Nanobody variants against a GntR family transcriptional regulator

Target, a GntR family transcriptional regulator: MPKQQYQALADELRKKIESGEWPPGTKLPSRSQLCKDYGVSDTVVGKAMMLLRATGLTETLEGVGVFVAERK

Starting nanobody (VHH, 120 residues): EVQLVESGGGLVQPGGSLTLSCAASGSTSGILIMAWYRQAPGKKRELVAGISSDGVLNYMDSVKGRFTISRDNAKNSVYLQMNSLRAEDTAVYYCAALAKLPNGLEKIYWGQGTLVTVSS

Predicted structure:
């Protein structure tokens, strides 16, 4: 099966986190900026972000944004 | 690097007041937002109040009208005035700062936390 757009986006963001391009504690770009940067819809970004959060790669800090988690 | 030091926590009776302080030091010129979060045992950390560098305020609903966040830019400090305290306000309160790094990334920094206990 072809990879869904949101899975492909999540994989690209995971690569940035795992490579250290986005170190622990750094803020991810906003949803609107991710839409612009990757040419995808807000729904695709939302699903990708949900996947990163569910796998423990990111944490959401209400009022501030989404951050690379301090663990693996 | 940004260092944050909280103070002002303690034991207070219901209906009482406390003022929390947070002083930022180190590379403070890039700070975009300062905020207070709190975490009670077994609960998820939650935003209490925040203030952006341009003065935009944000409060959680349950503290609106009771808590006031303010900032002293000259001292790179923020304050949380807590009035009409309730048992459910008992938690460790953490100061946080979002700062822009020279490489353009934004990083969150945390203080050590200060305990606020509202007596039963």
């Amino acid at each position: 099966m072809p990879k869904q757009q949101y899975q492909a986006l999540a994989d690209e963001l995971r690569k940035k986190i795992e490579s250290g391009e986005w170190p622990p504690g750094t803020k991810l770009p906003s949803r609107s900026q991710l839409c612009k940067d990757y040419g995808v819809s807000d729904t695709v970004v939302g699903k990708a972000m949900m996947l990163l959060r569910a796998t423990g790669l990111t944490e959401t800090l209400e009022g501030v944004g989404v951050f690379v988690a301090e663990r693996k | 690097e940004v260092q944050l030091v909280e103070s002002g926590g303690g034991l207070v009776q219901p209906g009482g007041s406390l003022t929390l302080s947070c002083a930022a030091s180190g590379s403070t010129s890039g700070i975009l937002i300062m905020a207070w979060y709190r975490q009670a045992p077994g609960k998820k950390r939650e935003l209490v109040a925040g203030i952006s560098s341009d003065g935009v305020l944000n409060y959680m609903d349950s503290v609106k009208g009771r808590f006031t966040i303010s900032r002293d830019n000259a001292k790179n400090s923020v304050y949380l005035q807590m009035n009409s305290l309730r048992a459910e306000d008992t938690a460790v309160y953490y100061c946080a700062a979002l700062a822009k790094l020279p490489n353009g990334l934004e990083k969150i920094y945390w203080g050590q936390g200060t305990l606020v206990t509202v007596s039963s």

The site comprises the target loop from Glu21 to Lys27, loop residues Glu62 and Gly63, and strand residues Leu61, Val64 and Phe67. Numbering is sequential along each chain and follows no antibody scheme. Residues below belong to the nanobody unless marked as the target's. All structures and binding outcomes here are computed predictions, with no measured affinities behind them.

In the starting model, Glu106 and Ile108 of CDR3 form backbone hydrogen bonds with target Lys27 and Gly25, respectively. Leu98 lies against target Lys27, Val64 and Phe67, and Leu105 against target Thr26. From the framework, Tyr37 and Leu47 meet target Glu62, and Trp110 meets target Leu61. Each candidate is made from, and compared with, the best design so far, termed the parent.

Candidate 1. Lys107Tyr/Ile108Val is predicted to diminish binding. In CDR3, Tyr107 rests against target Gly25 and Thr26 but gives up the lysine's hydrogen bond to the backbone of target Pro24. Val108 keeps its backbone bond to target Gly25 but no longer packs there, plausibly because it is a carbon shorter. The starting design remains the parent.

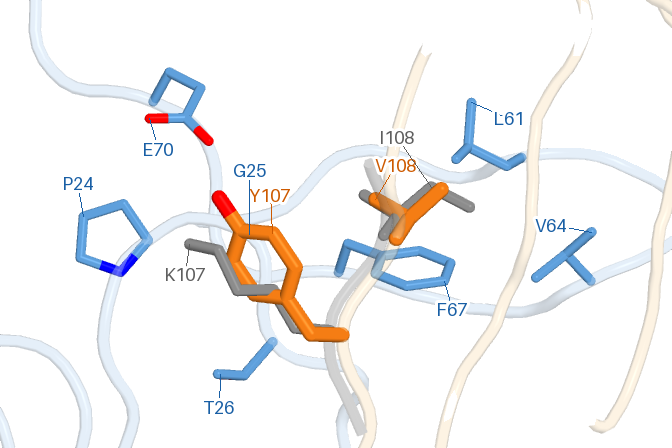
Lys107Tyr/Ile108Val near target Pro24, Gly25, Thr26, Leu61 and Phe67, with old side chains gray, new ones orange and target residues blue. Throughout, dashed lines are the polar contacts of just the one model drawn; a bond that most other predictions lack is treated as absent in the text.

Candidate 2. Ile33Trp/Lys107Ile is predicted to boost binding. In CDR1, Ile33 only grazes target Gly63 and Val64, whereas the larger tryptophan settles against that valine. Ile107 trades the hydrogen bond to target Pro24 for packing on target Gly25, whose lack of a side chain leaves the backbone accessible. Added nonpolar contact at either position may explain the gain, and both substitutions are carried forward.

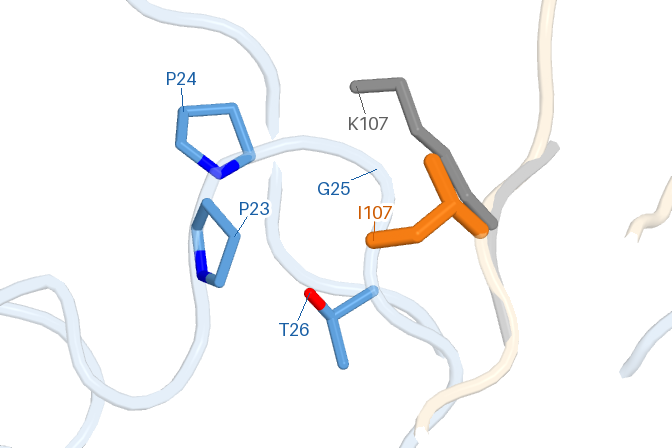
Lys107Ile beside target Pro23, Pro24, Gly25 and Thr26.

Candidate 3. With Trp33Asn/Ile107His, predicted affinity decreases. His107 still lies against target Gly25, but the small, polar Asn33 loses the tryptophan's contact with target Val64. The missing ring is a likely cause, although the more polar histidine may contribute. Candidate 2 remains the parent.

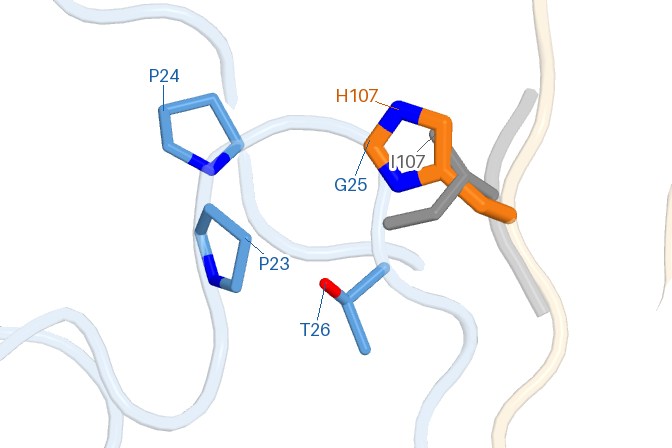
Ile107His alongside the target loop from Pro23 to Thr26.

Candidate 4. Asn58Lys/Ala99Val is expected to help. Asn58 in CDR2 has no lasting contact with the target, whereas the longer, positively charged lysine lies along target Glu62 and forms a salt bridge with it. Position 99 in CDR3 makes no stable contact as either alanine or valine. Charge pairing is the simpler explanation, though an indirect effect of Val99 cannot be excluded. This candidate becomes the parent, and in its model Trp33 rests on target Gly63.

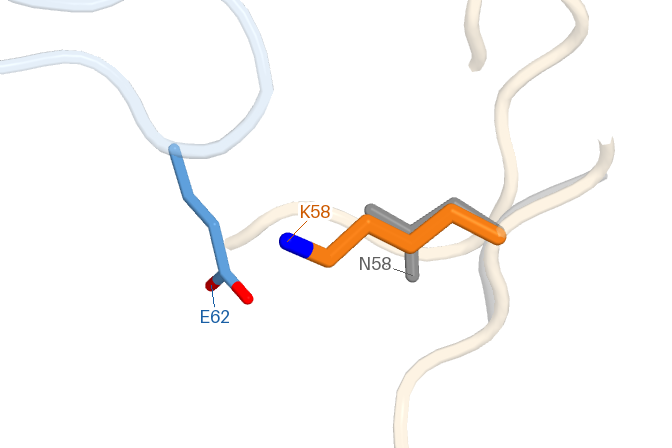
Asn58Lys next to target Glu62.

Candidate 5. The modelled interface deteriorates sharply with Trp33Thr/Leu98Asp. In the parent, Trp33 covers target Gly63, and Leu98 meets target Lys27 and Val64. The variant cannot be placed reliably, so its contacts are unknown, but both substitutions remove nonpolar surface that probably supports the interface. Neither is kept.

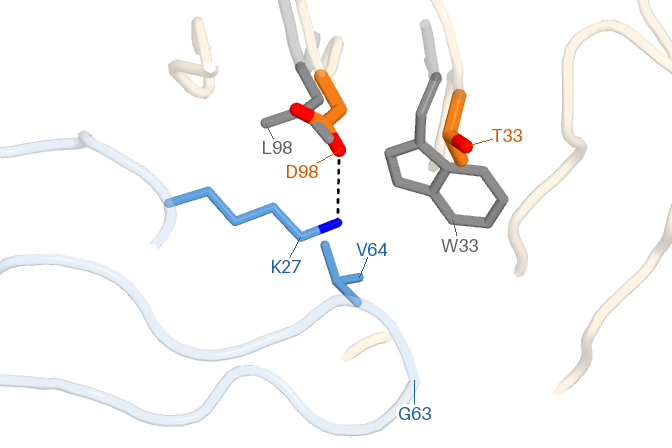
Trp33Thr/Leu98Asp with target Lys27, Gly63 and Val64.

Candidate 6. Lys58Thr/Glu106Leu is expected to hurt considerably. It removes the charges that pair Lys58 with target Glu62 and Glu106 with target Lys27. No dependable binding pose emerges, so lost charge complementarity is an inference from the parent alone. The parent is unchanged.

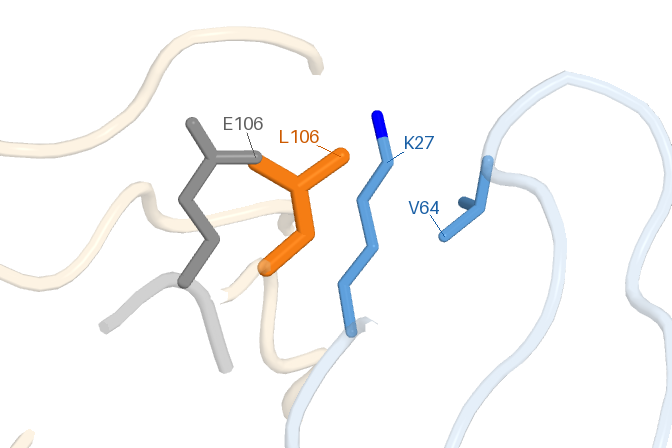
Glu106Leu near target Lys27 and Val64, with the variant overlaid on the parent's pose.

Candidate 7. For Glu106Ile/Ile108Pro, predicted affinity decreases steeply. Isoleucine cannot form the salt bridge to target Lys27, and proline lacks the amide hydrogen that Ile108 may use in pairing with target Gly25. Either could unseat CDR3, although the variant's placement is too uncertain to tell. Both are discarded.

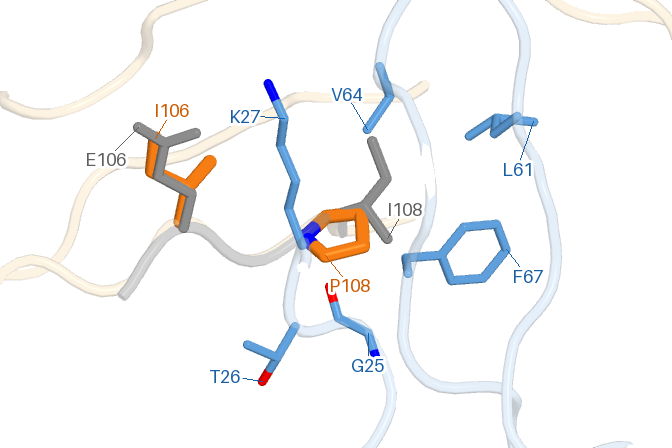
Glu106Ile/Ile108Pro superimposed on the parent's pose, with target Gly25, Lys27, Leu61 and Phe67.

Candidate 8. Glu106Trp/Ile108Met is predicted to diminish binding greatly. A bulky neutral ring replaces the carboxylate facing target Lys27, and a flexible chain replaces the branched isoleucine against target Gly25, Leu61 and Phe67. There is no trustworthy model of the complex, but hydrophobicity alone appears insufficient at this pair of positions. The parent stands.

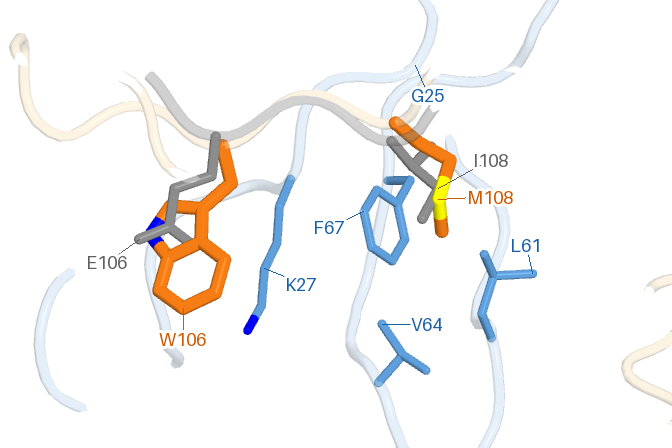
Glu106Trp/Ile108Met among target Gly25, Lys27, Leu61, Val64 and Phe67.

Candidate 9. Lys58Asn/Ile107Lys, which restores two starting residues, is expected to hurt. Asn58 loses the salt bridge to target Glu62 and only brushes target Gly63. Lys107 regains its hydrogen bond to the backbone of target Pro24 but stops packing on target Gly25. The recovered bond apparently does not offset these losses, and candidate 4 is retained.

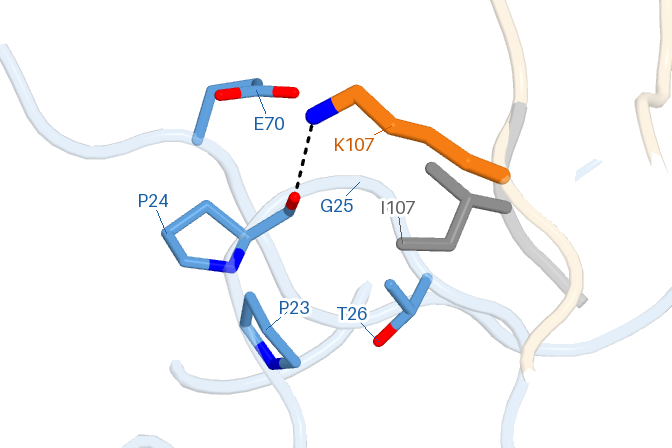
Ile107Lys with target Pro23 to Thr26 and Glu70.

Candidate 10. With Leu98Trp/Glu106Thr, the modelled interface deteriorates severely, and the nanobody has no well-defined placement. Tryptophan may be too large for the space leucine occupies by target Lys27 and Val64, while threonine has no charge to pair with that lysine. Neither substitution is carried forward.

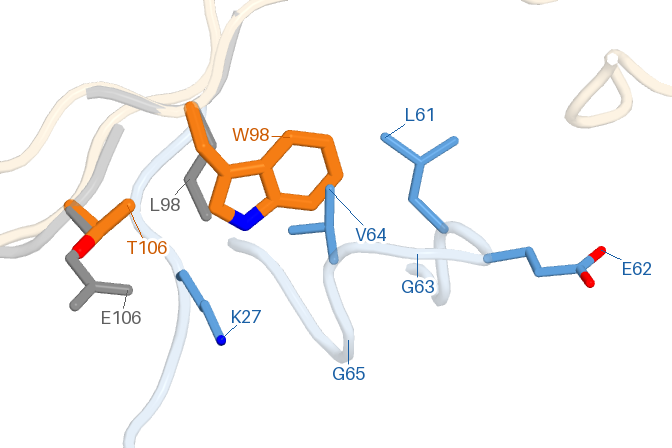
Leu98Trp/Glu106Thr overlaid on the parent's pose, near target Lys27 and Leu61 to Gly65.

Candidate 11. Trp33Ile/Ile107Val brings a large decrease in predicted affinity. Val107 maintains contact with target Gly25, but Ile33 does not replace the tryptophan's contact with target Gly63. Framework Tyr37 also parts from target Leu61, suggesting that the smaller side chains alter how the nanobody sits. The parent is kept.

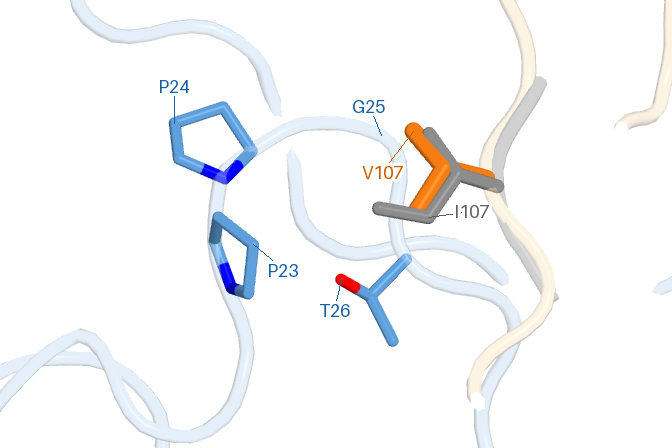
Ile107Val beside target Pro23, Pro24, Gly25 and Thr26.

Candidate 12. Trp33Gln/Ile108Phe is expected to hurt substantially. Gln33 leaves target Gly63 and merely skims target Val64. Phe108 still meets target Leu61 and Phe67 and keeps the backbone bond to target Gly25, but loses its packing on that glycine. Tyr37 disengages from target Leu61 and Glu62, and Leu47 from target Glu62, perhaps because redistributing the bulk tilts the framework away. The pair is dropped.

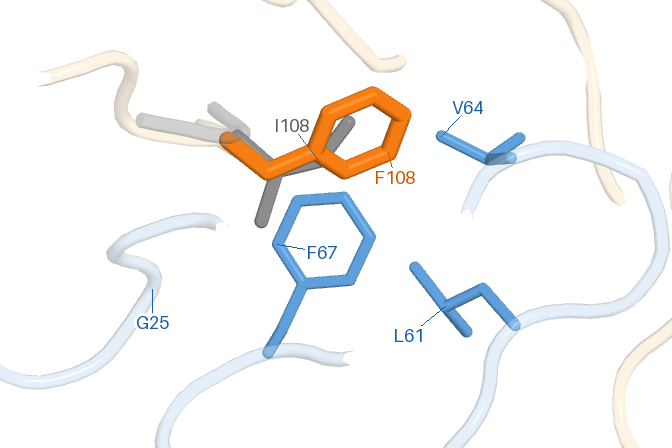
Ile108Phe with target Gly25, Leu61, Val64 and Phe67.

Candidate 13. Leu98Tyr/Ile107Leu is predicted to diminish binding strongly. An aromatic ring replaces the leucine beside target Lys27 and Val64, and the side chain over target Gly25 changes its branching. Without a reliable pose, the contacts cannot explain the size of the loss. The parent is unchanged.

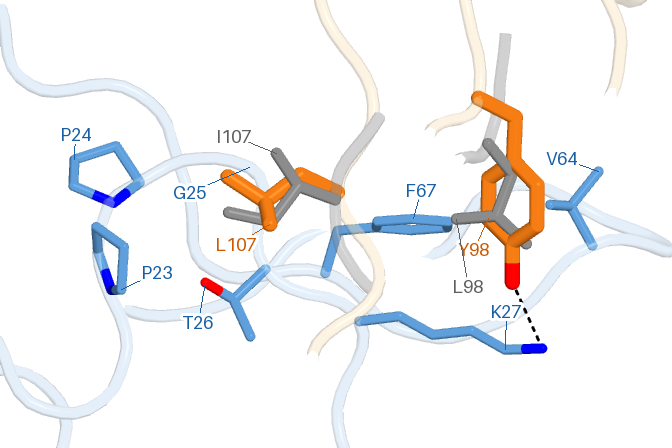
Leu98Tyr/Ile107Leu near target Pro23 to Lys27, Val64 and Phe67.

Candidate 14. With Leu98Thr/Ile107Asn, predicted affinity decreases sharply. The shorter Thr98 retains contact with target Val64 but not target Lys27, and Ile108 separates from target Leu61. Asn107 stays on target Gly25 and adds a hydrogen bond to the backbone of target Thr26, while Glu106 gains packing against target Lys27. These additions seem not to repay the lost nonpolar contact, and the parent stands.

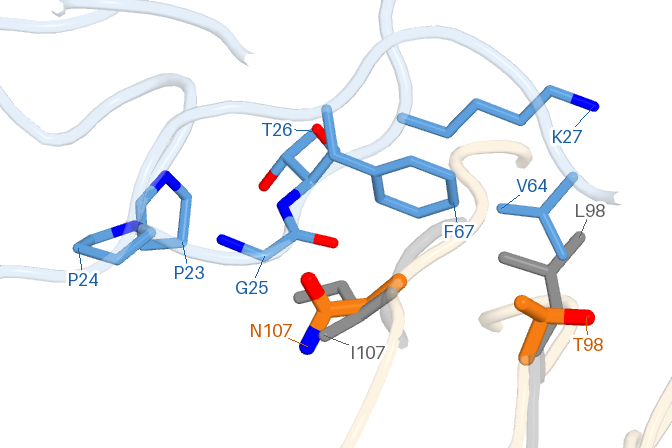
Leu98Thr/Ile107Asn with target Gly25, Thr26, Lys27, Val64 and Phe67.

Candidate 15. Leu98Glu/Glu106Ile makes the modelled interface deteriorate greatly. Glu98 takes over the salt bridge to target Lys27 but loses the leucine's packing, while Ile106 keeps the backbone bond to that lysine and lies against it. Tyr37 and Leu47 lose their hold on the target's Leu61–Glu62 segment. The placement of the acidic and nonpolar groups therefore appears to matter, and the exchange is not kept.

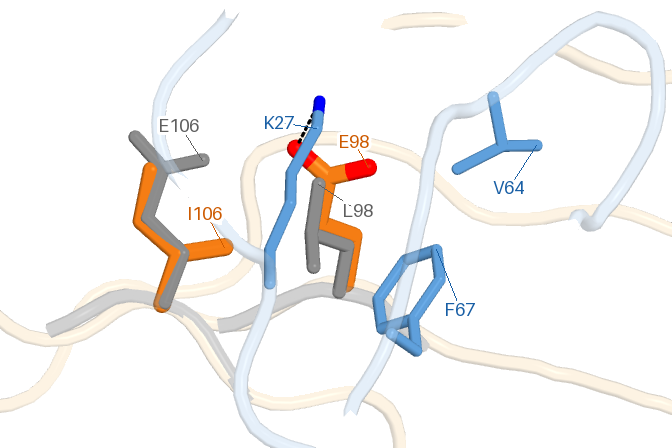
Leu98Glu/Glu106Ile beside target Lys27, Val64 and Phe67.

Candidate 16. Trp33Phe/Ile108Leu is expected to hurt. Phe33 does not sustain the contact with target Gly63. Leu108 retains the backbone bond to target Gly25 but packs only against target Phe67. Tyr37 and Leu47 also release target Glu62, and Leu105 leaves target Thr26. Both substitutions preserve chemical class, which suggests a need for particular shapes. Candidate 4 remains the parent.

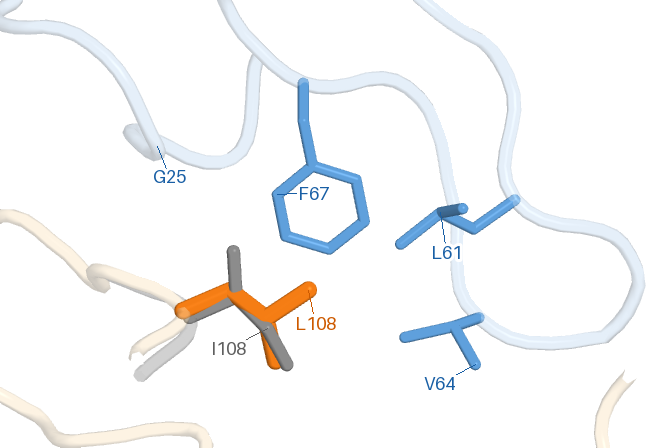
Ile108Leu among target Gly25, Leu61, Val64 and Phe67.

Candidate 17. Glu106Asp/Ile108Asp is predicted to diminish binding severely, and it yields no credible pose. Asp106 keeps the negative charge but has less reach toward target Lys27. Asp108 would bring a carboxylate against the nonpolar target Leu61 and Phe67, probably at a high cost in lost hydration. Neither is adopted.

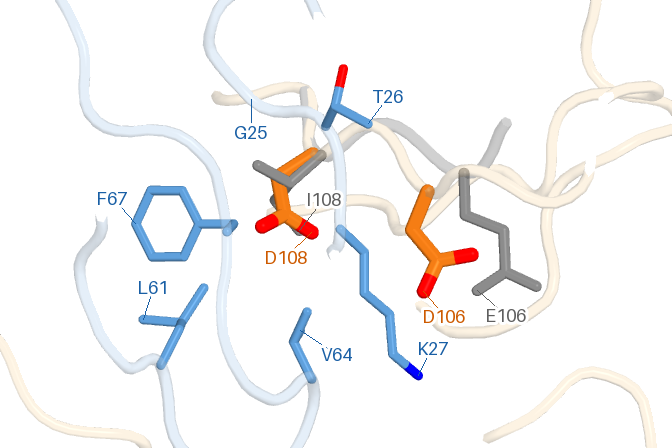
Glu106Asp/Ile108Asp superimposed on the parent's pose, with target Gly25, Lys27, Leu61 and Phe67.

Candidate 18. For Lys58Asn/Leu98Tyr, predicted affinity decreases. Tyr98 is accommodated against target Lys27 and Phe67 but leaves target Val64. Asn58 forfeits the salt bridge to target Glu62, and Tyr37 and Leu47 detach from the target's Leu61–Glu62 segment. New contacts of Ile107 with target Thr26 and Trp110 with target Glu70 apparently fail to compensate, and the parent is retained.

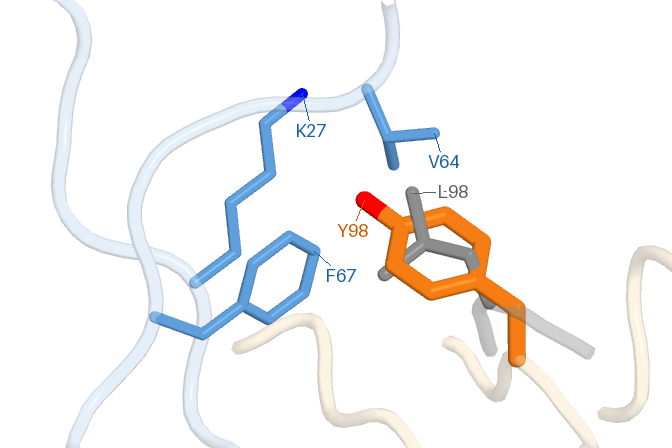
Leu98Tyr with target Lys27, Val64 and Phe67.

The best design overall is candidate 4, which carries Ile33Trp/Asn58Lys/Ala99Val/Lys107Ile. It is predicted to bind far better than the starting nanobody, and its interface is modelled with moderate confidence.

Final nanobody: EVQLVESGGGLVQPGGSLTLSCAASGSTSGILWMAWYRQAPGKKRELVAGISSDGVLKYMDSVKGRFTISRDNAKNSVYLQMNSLRAEDTAVYYCAALVKLPNGLEIIYWGQGTLVTVSS

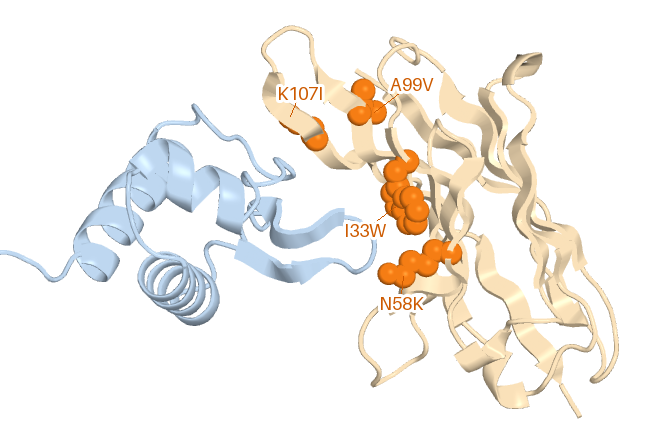
The whole final complex, with the target pale blue, the nanobody pale orange and the side chains that differ from the start as orange spheres.

For this target, the predictions favor a binder that combines backbone pairing, closely fitted nonpolar side chains and complementary charges. In CDR3, Glu106 and Ile108 pair with the backbone of target Lys27 and Gly25, while the branched aliphatic Leu98 and Ile108 between them cover target Leu61, Val64 and Phe67. The preferred charges are a glutamate at 106 facing target Lys27 and a lysine at 58 facing target Glu62. A large aromatic, tryptophan, is favored at 33 near target Gly63 and Val64, as is isoleucine at 107 over target Gly25. Tyr37, Leu47, Leu105 and Trp110 complete the modelled interface but are never varied.

The predictions disfavor shrinking residue 33, removing or relocating the paired charges, and placing polar or aromatic residues at 98 or 108. Even conservative substitutions can be accompanied by lost framework contacts at target Leu61 and Glu62, so these contacts are worth preserving. Because every candidate changes two positions, each single-residue preference is an inference from the series as a whole.